Engineer: The target is a BlaI/MecI/CopY family transcriptional regulator from Actinomycetes.

Target sequence: MAGQGKLERAILRALWEHPDGMTARQVADVLPGRDRATTTVLTVLDRLRQKDLATRDELTRPHIYRAAISREDYIAAMMLDALGQTADRDAALTRFLGGVTDTDTAHLRRALRRARPPQ

Starting binder: SILERILRHKKEVKQILKRIRKKNKRELKKAIREGDKKGTEYFRKMVEKAELFIEIMEVAIAYYEWRIAQ

Predicted starting complex, target first:
Amino acid sequence: MAGQGKLERAILRALWEHPDGMTARQVADVLPGRDRATTTVLTVLDRLRQKDLATRDELTRPHIYRAAISREDYIAAMMLDALGQTADRDAALTRFLGGVTDTDTAHLRRALRRARPPQ
Amino acid sequence: SILERILRHKKEVKQILKRIRKKNKRELKKAIREGDKKGTEYFRKMVEKAELFIEIMEVAIAYYEWRIAQ
Repeated sequence: MAGQGKLERAILRALWEHPDGMTARQVADVLPGRDRATTTVLTVLDRLRQKDLATRDELTRPHIYRAAISREDYIAAMMLDALGQTADRDAALTRFLGGVTDTDTAHLRRALRRARPPQ
Repeated sequence: SILERILRHKKEVKQILKRIRKKNKRELKKAIREGDKKGTEYFRKMVEKAELFIEIMEVAIAYYEWRIAQ
């Protein structure tokens, strides 16, 4: 349950920290938890590929994997998926807005003034 | 793609925020008519927050549309 998401995030973190790419064994070697099987890592890497979160270089043996998504975009997607699972999204967002402080608002307004779409 | 999924979700959140703004604008008018000063302040702040987050979504939507185009 919580362990599957934890392993997936750990593998992505490893890939983000090695932008030139990694083999499944190299990923297994850097993961927390001493005895992660390379075959288990391969299964998760394949799942990440099917989600468009990782790529595999087909021209190498062993295959080299790279992250296909930035850390920031991944976090954004996960937050949005969690919101989509809420039975009453209007109520959840209303409660969220009710908890936004004046300090939060000032910070967000400053950030908004700096954010302009590239032309 | 993952970027297109993010964009779609941000558009959905924007629509929810618009509904929240509309509901709180109605409650604000009612609070003003009834002389409910605490309610007036509460609903005014809720409208302002909803408007802020709608602007944030619009900037994000424009960014992801640009990312997807190039």

Analyst: Every structure and outcome here is a prediction, as none of these binders has been made or tested.

Engineer: The first round makes the binder swaps A50S, L52F and F53V. Ala50 grazes target Leu97, Leu52 rests against target Thr105, Leu108 and Arg109, and Phe53 nestles among target Phe96, Leu97, Val100 and Leu108.

Analyst: The variant ranks far lower, with no reliable placement on the target. Valine may underfill that hydrophobic patch, though the swaps aren't separated. The starting binder remains the template until something outranks it.

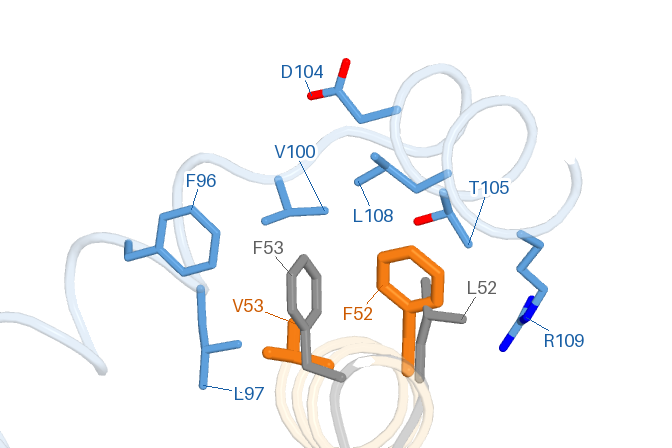
L52F and F53V, old side chains gray and new orange, with target residues including Phe96, Leu97 and Leu108 in blue. These views use one predicted model apiece and draw its polar contacts as dashes; the text counts only contacts that most of the models share.

Engineer: What about I2V and F43H? Ile2 touches target Leu53, Ile69 and Ala77, while Phe43 has no lasting contact.

Analyst: The pair is predicted to be neutral, so the template stays. Val2 keeps only target Leu53, suggesting some tolerance at the start of the first helix.

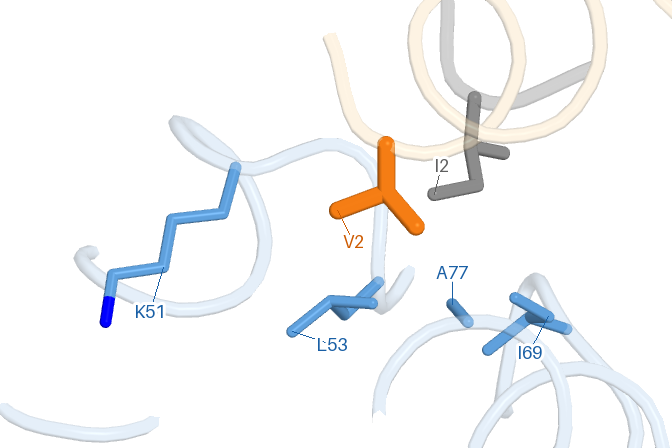
I2V beside target Leu53, Ile69 and Ala77.

Engineer: And L52G with F53Y, at the two positions sharing target Leu108?

Analyst: The predicted effect is strongly negative, and no convincing complex emerges. Glycine removes a side chain and tends to loosen helices, while tyrosine brings a hydroxyl to a nonpolar patch. Either could be responsible.

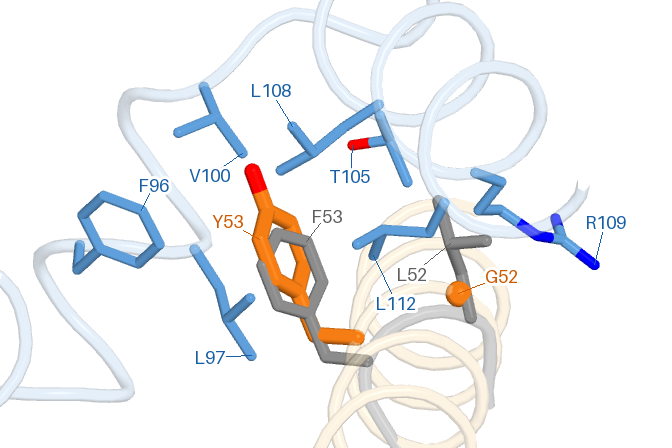
L52G and F53Y near target Phe96, Leu97 and Leu108.

Engineer: Next, I2V returns with R19Y and I20V. Arg19 forms a salt bridge with target Asp90, and Ile20 meets target Leu93, Thr94 and Leu97.

Analyst: That ranks lower. Val2 touches target Asp52 and Ile69, while Tyr19 and Val20 lie against target Asp90, now bridged by binder Lys23. Losing Ile20's hydrophobic contacts plausibly contributes.

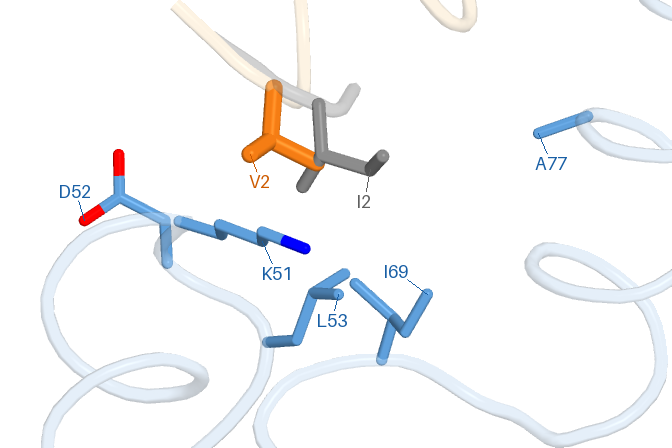
I2V with target Asp52, Leu53 and Ile69.

Engineer: How do L17Q, A50L and L52E fare? Leu17 and Ala50 only brush target Leu97, and Leu52 lies along target Leu108.

Analyst: They rank much lower, leaving the binding mode uncertain. Two leucines turning polar could weaken hydrophobic packing, and extra bulk at binder position 50 might crowd the helices.

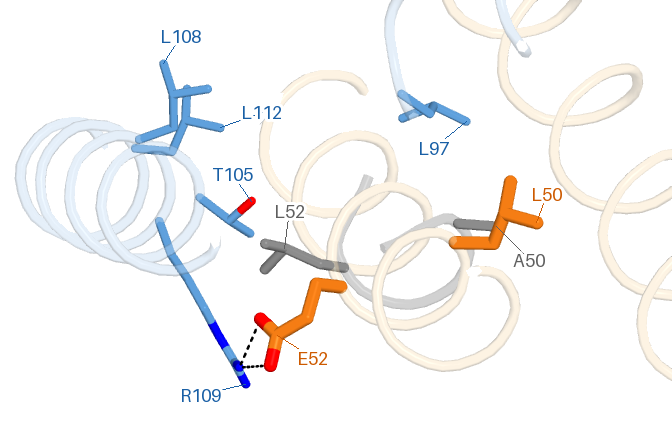
L52E and A50L near target Leu97, Leu108 and Arg109.

Engineer: Now H9K, K38E and Y63S. Of these, only His9 has a steady partner, target Leu80.

Analyst: This set is predicted to be beneficial, and all three enter the template. Lys9 keeps target Leu80 and adds a salt bridge to target Asp81. Lysine's hydrocarbon stem and charged tip seem suited to that pair, though the other swaps may contribute.

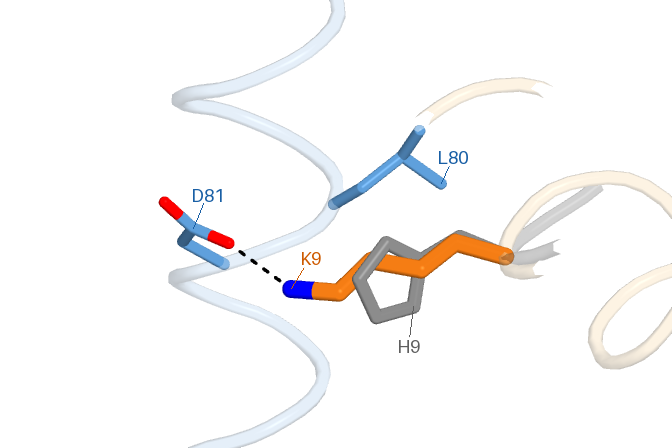
H9K beside target Leu80 and Asp81.

Engineer: What of L3N, K49R and L52K? Leu3 is at the edge of target Asp73, Lys49 lies against target Leu97 and Val100 and hydrogen-bonds to their backbone, and Leu52 meets target Leu108.

Analyst: They are predicted to be highly deleterious, with no dependable pose. One possibility is that Lys52 puts an unwelcome positive charge beside target Arg109.

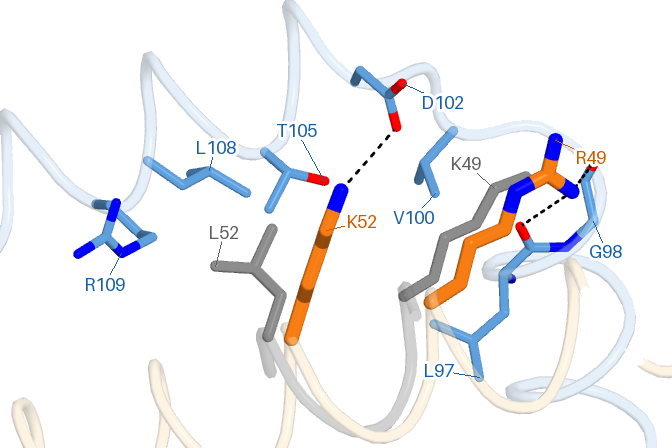
K49R and L52K near target Leu97, Val100 and Arg109.

Engineer: And I6P with K9R? Ile6 contacts target Asp73 and Ala77, and Lys9 spans target Leu80 and Asp81.

Analyst: The ranking hardly moves, and neither is kept. Pro6 loses contact and Arg9 lacks the salt bridge, while binder Val13 gains target Met79 and Leu83. That might compensate, but the contacts don't clearly explain tolerating a helix-breaking proline.

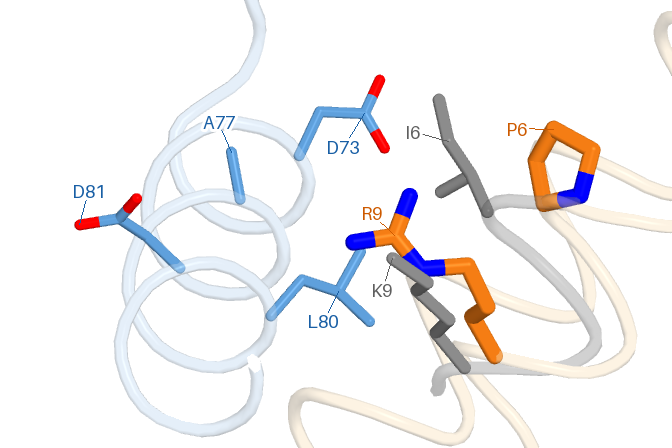
I6P and K9R with target Asp73, Ala77, Leu80 and Asp81.

Engineer: Next come I2M and E55D. Ile2 now touches target Leu53 and Ile69, while Glu55 meets target Leu112 and pairs with target Arg116.

Analyst: The variant ranks higher and becomes the template. Met2 adds target Asp52, and binder Arg5 gains a salt bridge to that aspartate and a hydrogen bond to target Lys51's backbone. Asp55 scarcely reaches its partners, and binder Lys9 loses its bridge. Flexible methionine may help the helix settle against this target loop, although neither swap is isolated.

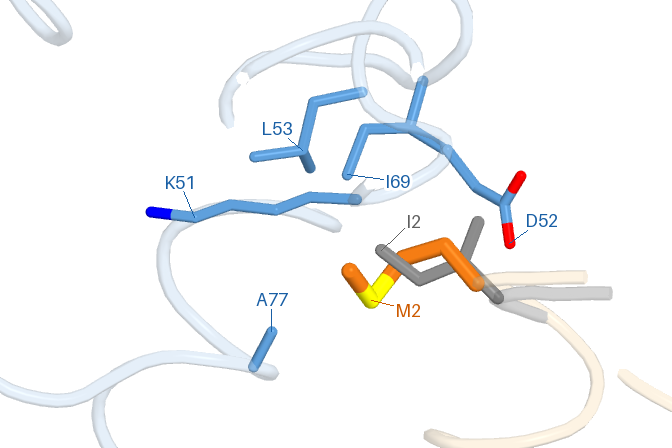
I2M among target Asp52, Leu53 and Ile69.

Engineer: How about R5K and L52S? Arg5 holds that loop, and Leu52 covers target Thr105, Leu108 and Arg109.

Analyst: Together they rank far lower. Lys5 lets go of the loop, and Ser52 offers just a hydrogen bond to target Arg109, probably a poor trade for leucine's nonpolar surface.

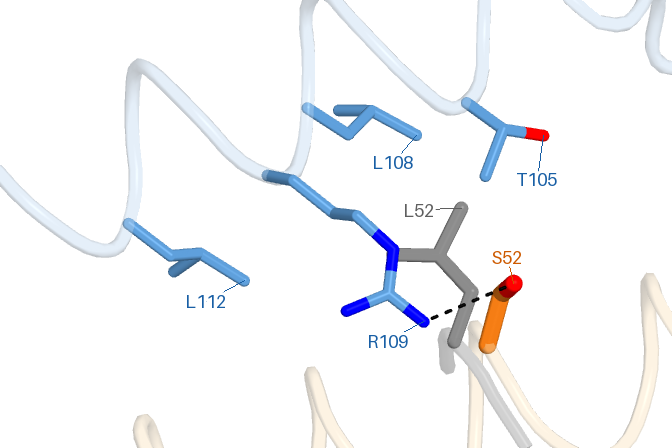
L52S beside target Thr105, Leu108 and Arg109.

Engineer: Then R19K, K49L and R67Y? Arg19 and Arg67 pair with target Asp90 and Asp73 respectively, and Lys49 bonds to the target backbone.

Analyst: The predicted effect is large and negative, with no trustworthy pose. Leucine's side chain cannot donate hydrogen bonds and tyrosine lacks a positive charge, so lost polar anchors are a plausible cause.

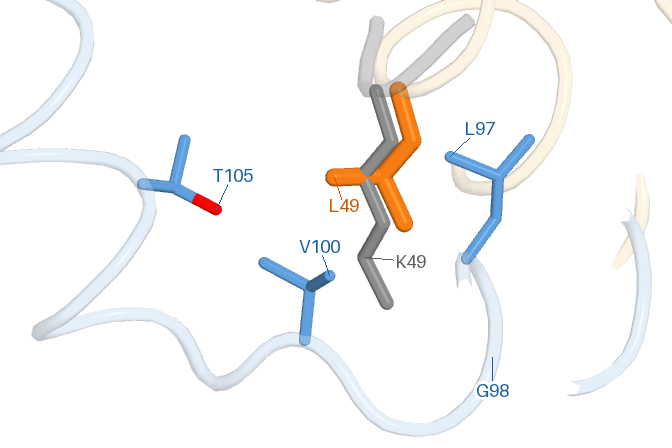
K49L near target Leu97 and Val100.

Engineer: What happens with R5Y, E12K and I20N? Arg5 engages target Lys51 and Asp52, Glu12 pairs with target Arg89, and Ile20 touches target Leu93 and Leu97.

Analyst: This ranks much lower too. Tyr5 leaves the loop, Lys12 hardly reaches target Arg89, and Asn20 retains only target Leu93. Broken salt bridges and a polar amide facing leucines may all cost something.

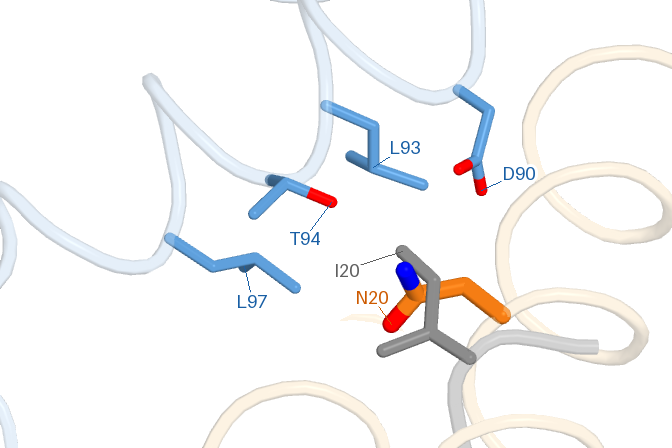
I20N with target Leu93, Thr94 and Leu97.

Engineer: And K49F with I56L? Lys49 holds target Leu97 and Val100, while Ile56 sits against target Leu108 and Leu112.

Analyst: The pair is predicted to be deleterious. Both positions keep those neighbors, but Phe49 loses the backbone hydrogen bonds. Lysine's amine probably satisfies exposed carbonyls where the target helix ends, which a phenyl ring cannot do.

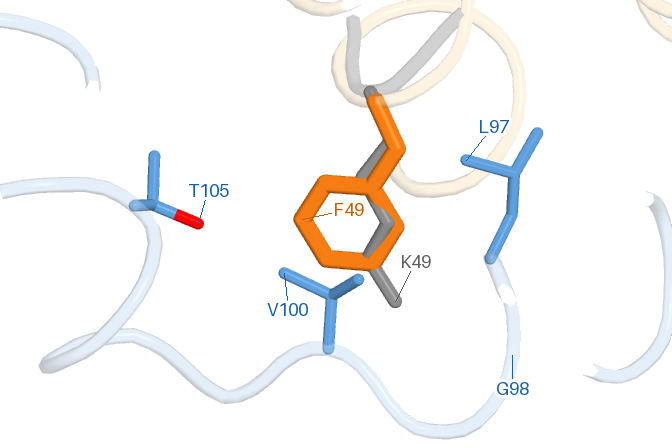
K49F beside target Leu97, Gly98 and Val100.

Engineer: Now K10L and Y42F. Lys10 only skims target Leu80, and Tyr42 has no steady target partner.

Analyst: The predicted effect is positive, and both join the template. Leu10 settles onto target Leu80, binder Lys9 regains target Asp81, and Phe42 stays off the interface. Leucine against leucine is the likeliest gain, though Phe42 could help within the binder.

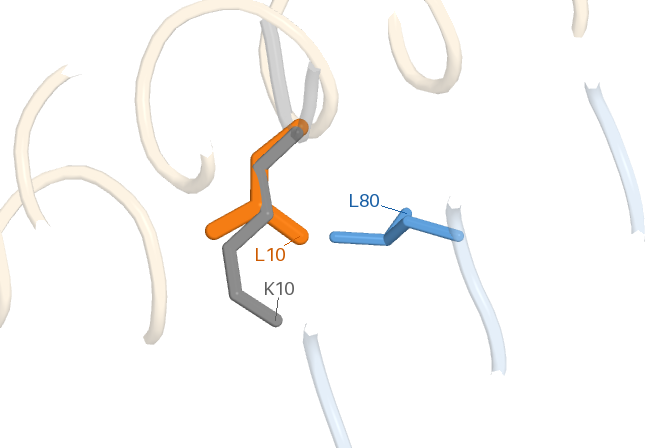
K10L next to target Leu80.

Engineer: What about K49D and R67N, where lysine bonds to the backbone of target Leu97 and Val100 and arginine pairs with target Asp73?

Analyst: They rank lower. Asp49 turns to a salt bridge with target Arg109, and Asn67 has no stable contact. The new pairing apparently cannot repay those losses.

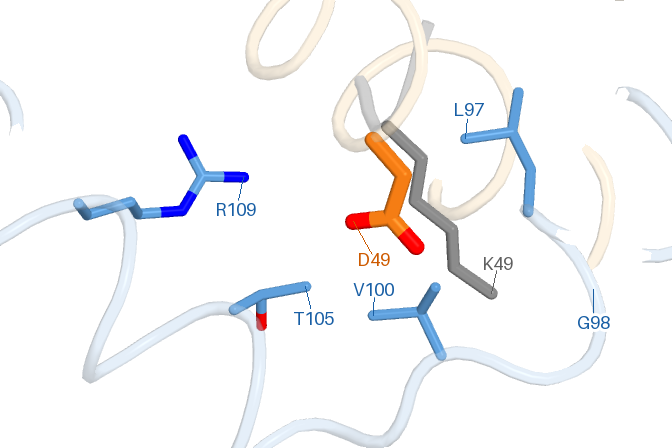
K49D with target Leu97, Val100 and Arg109.

Engineer: And L3V with L17N? In this template, Leu3 rests on target Ile69 and Asp73, and Leu17 on target Leu97.

Analyst: Here the predicted effect is negative. Val3 just grazes target Ile69, as Asn17 does target Leu93 and Leu97. Both sites seem to prefer leucine's nonpolar reach.

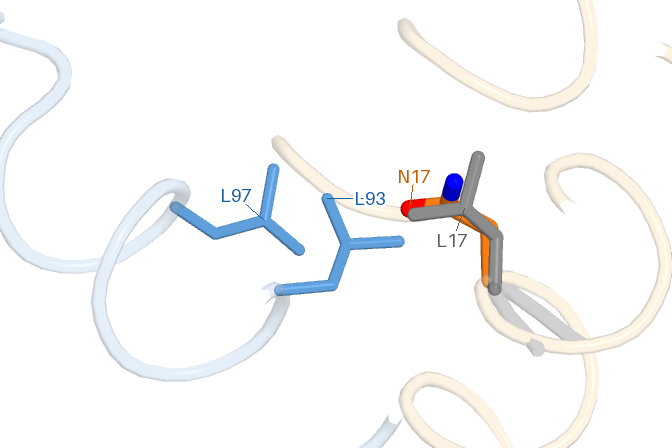
L17N near target Leu93 and Leu97.

Engineer: Next are E12K, I20V and A50R. Glu12 pairs with target Arg89, Ile20 now meets target Leu93 and Thr94, and Ala50 lies near target Leu97.

Analyst: That combination ranks far lower and finds no clear placement. Lys12 may repel target Arg89, valine shortens a hydrophobic contact, and arginine may not fit alanine's space.

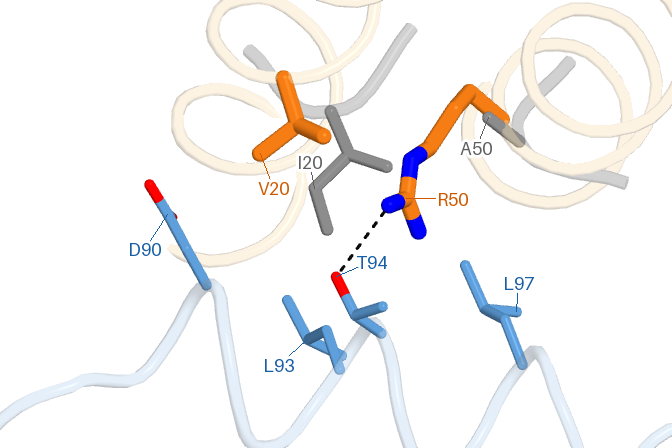
I20V and A50R near target Leu93, Thr94 and Leu97.

Engineer: How do L3H, E12S and F53K do? Leu3 touches target Ile69 and Asp73, Glu12 target Arg89, and Phe53 the patch around target Phe96.

Analyst: They are predicted to be strongly deleterious, without a reliable complex. Burying lysine's charge in that patch would probably be costly, on top of removing Glu12's salt bridge.

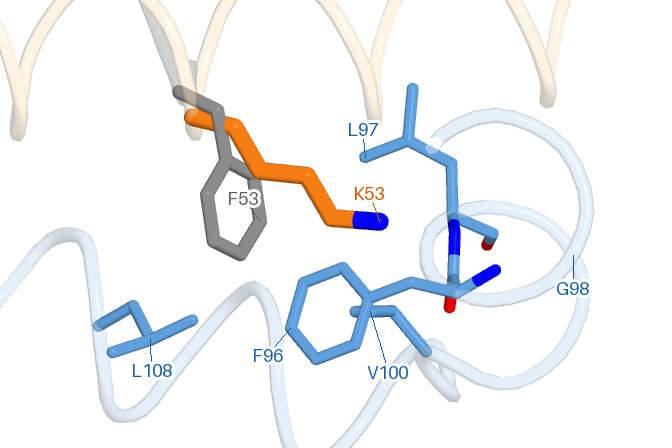
F53K, overlaid on the template's pose, among target Phe96, Leu97, Val100 and Leu108.

Engineer: And K9V, R19M and F53Y? Lys9 and Arg19 pair with target Asp81 and Asp90, and Phe53 occupies that same patch.

Analyst: The variant ranks far lower, its pose unresolved. Two charged partners disappear and tyrosine's hydroxyl may be hard to bury, but their shares are unknown.

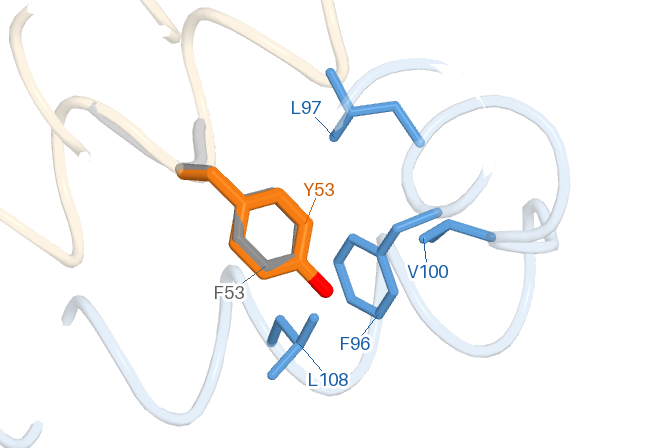
F53Y among target Phe96, Leu97, Val100 and Leu108.

Engineer: Which design is best overall?

Analyst: The template carrying I2M, H9K, K10L, K38E, Y42F, E55D and Y63S. It ranks far higher than the start, with a confidently predicted interface.

Final binder: SMLERILRKLKEVKQILKRIRKKNKRELKKAIREGDKEGTEFFRKMVEKAELFIDIMEVAIASYEWRIAQ

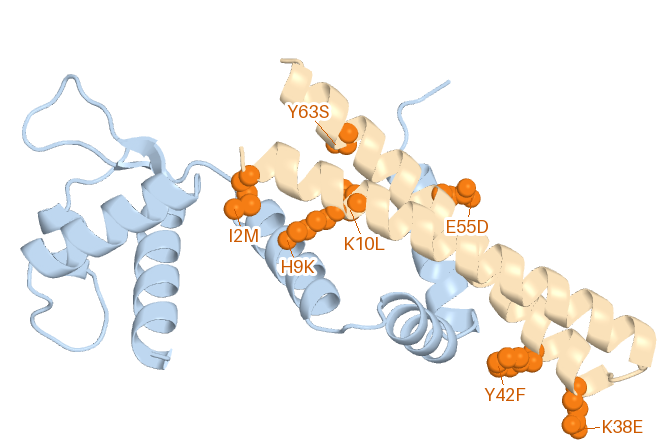
The whole final complex, target pale blue and binder pale orange, with side chains changed from the start as orange spheres.

Engineer: What does this target want from a binder?

Analyst: The predictions favor a hydrophobic face across both binder helices. On the second, Phe53 fills the patch of target Phe96, Leu97, Val100 and Leu108, flanked by Leu52 and Ile56. On the first, Ile16, Leu17 and Ile20 cover target Leu93 and Leu97, Leu10 meets target Leu80, and Met2 and Leu3 reach target Ile69.

They also favor complementary charges around that face: binder Arg5, Lys9, Arg19 and Arg67 opposite target Asp52, Asp81, Asp90 and Asp73 respectively, and binder Glu12 opposite target Arg89. Binder Lys49 supplies hydrogen bonds to the target backbone.

They disfavor shrinking the central hydrophobic residues, making them polar, or reversing those charges. Every variant replacing binder Lys49, Leu52 or Phe53 ranks lower, even with similar side chains, as does every one enlarging Ala50. Since the swaps always come in groups, each position's preference remains an inference.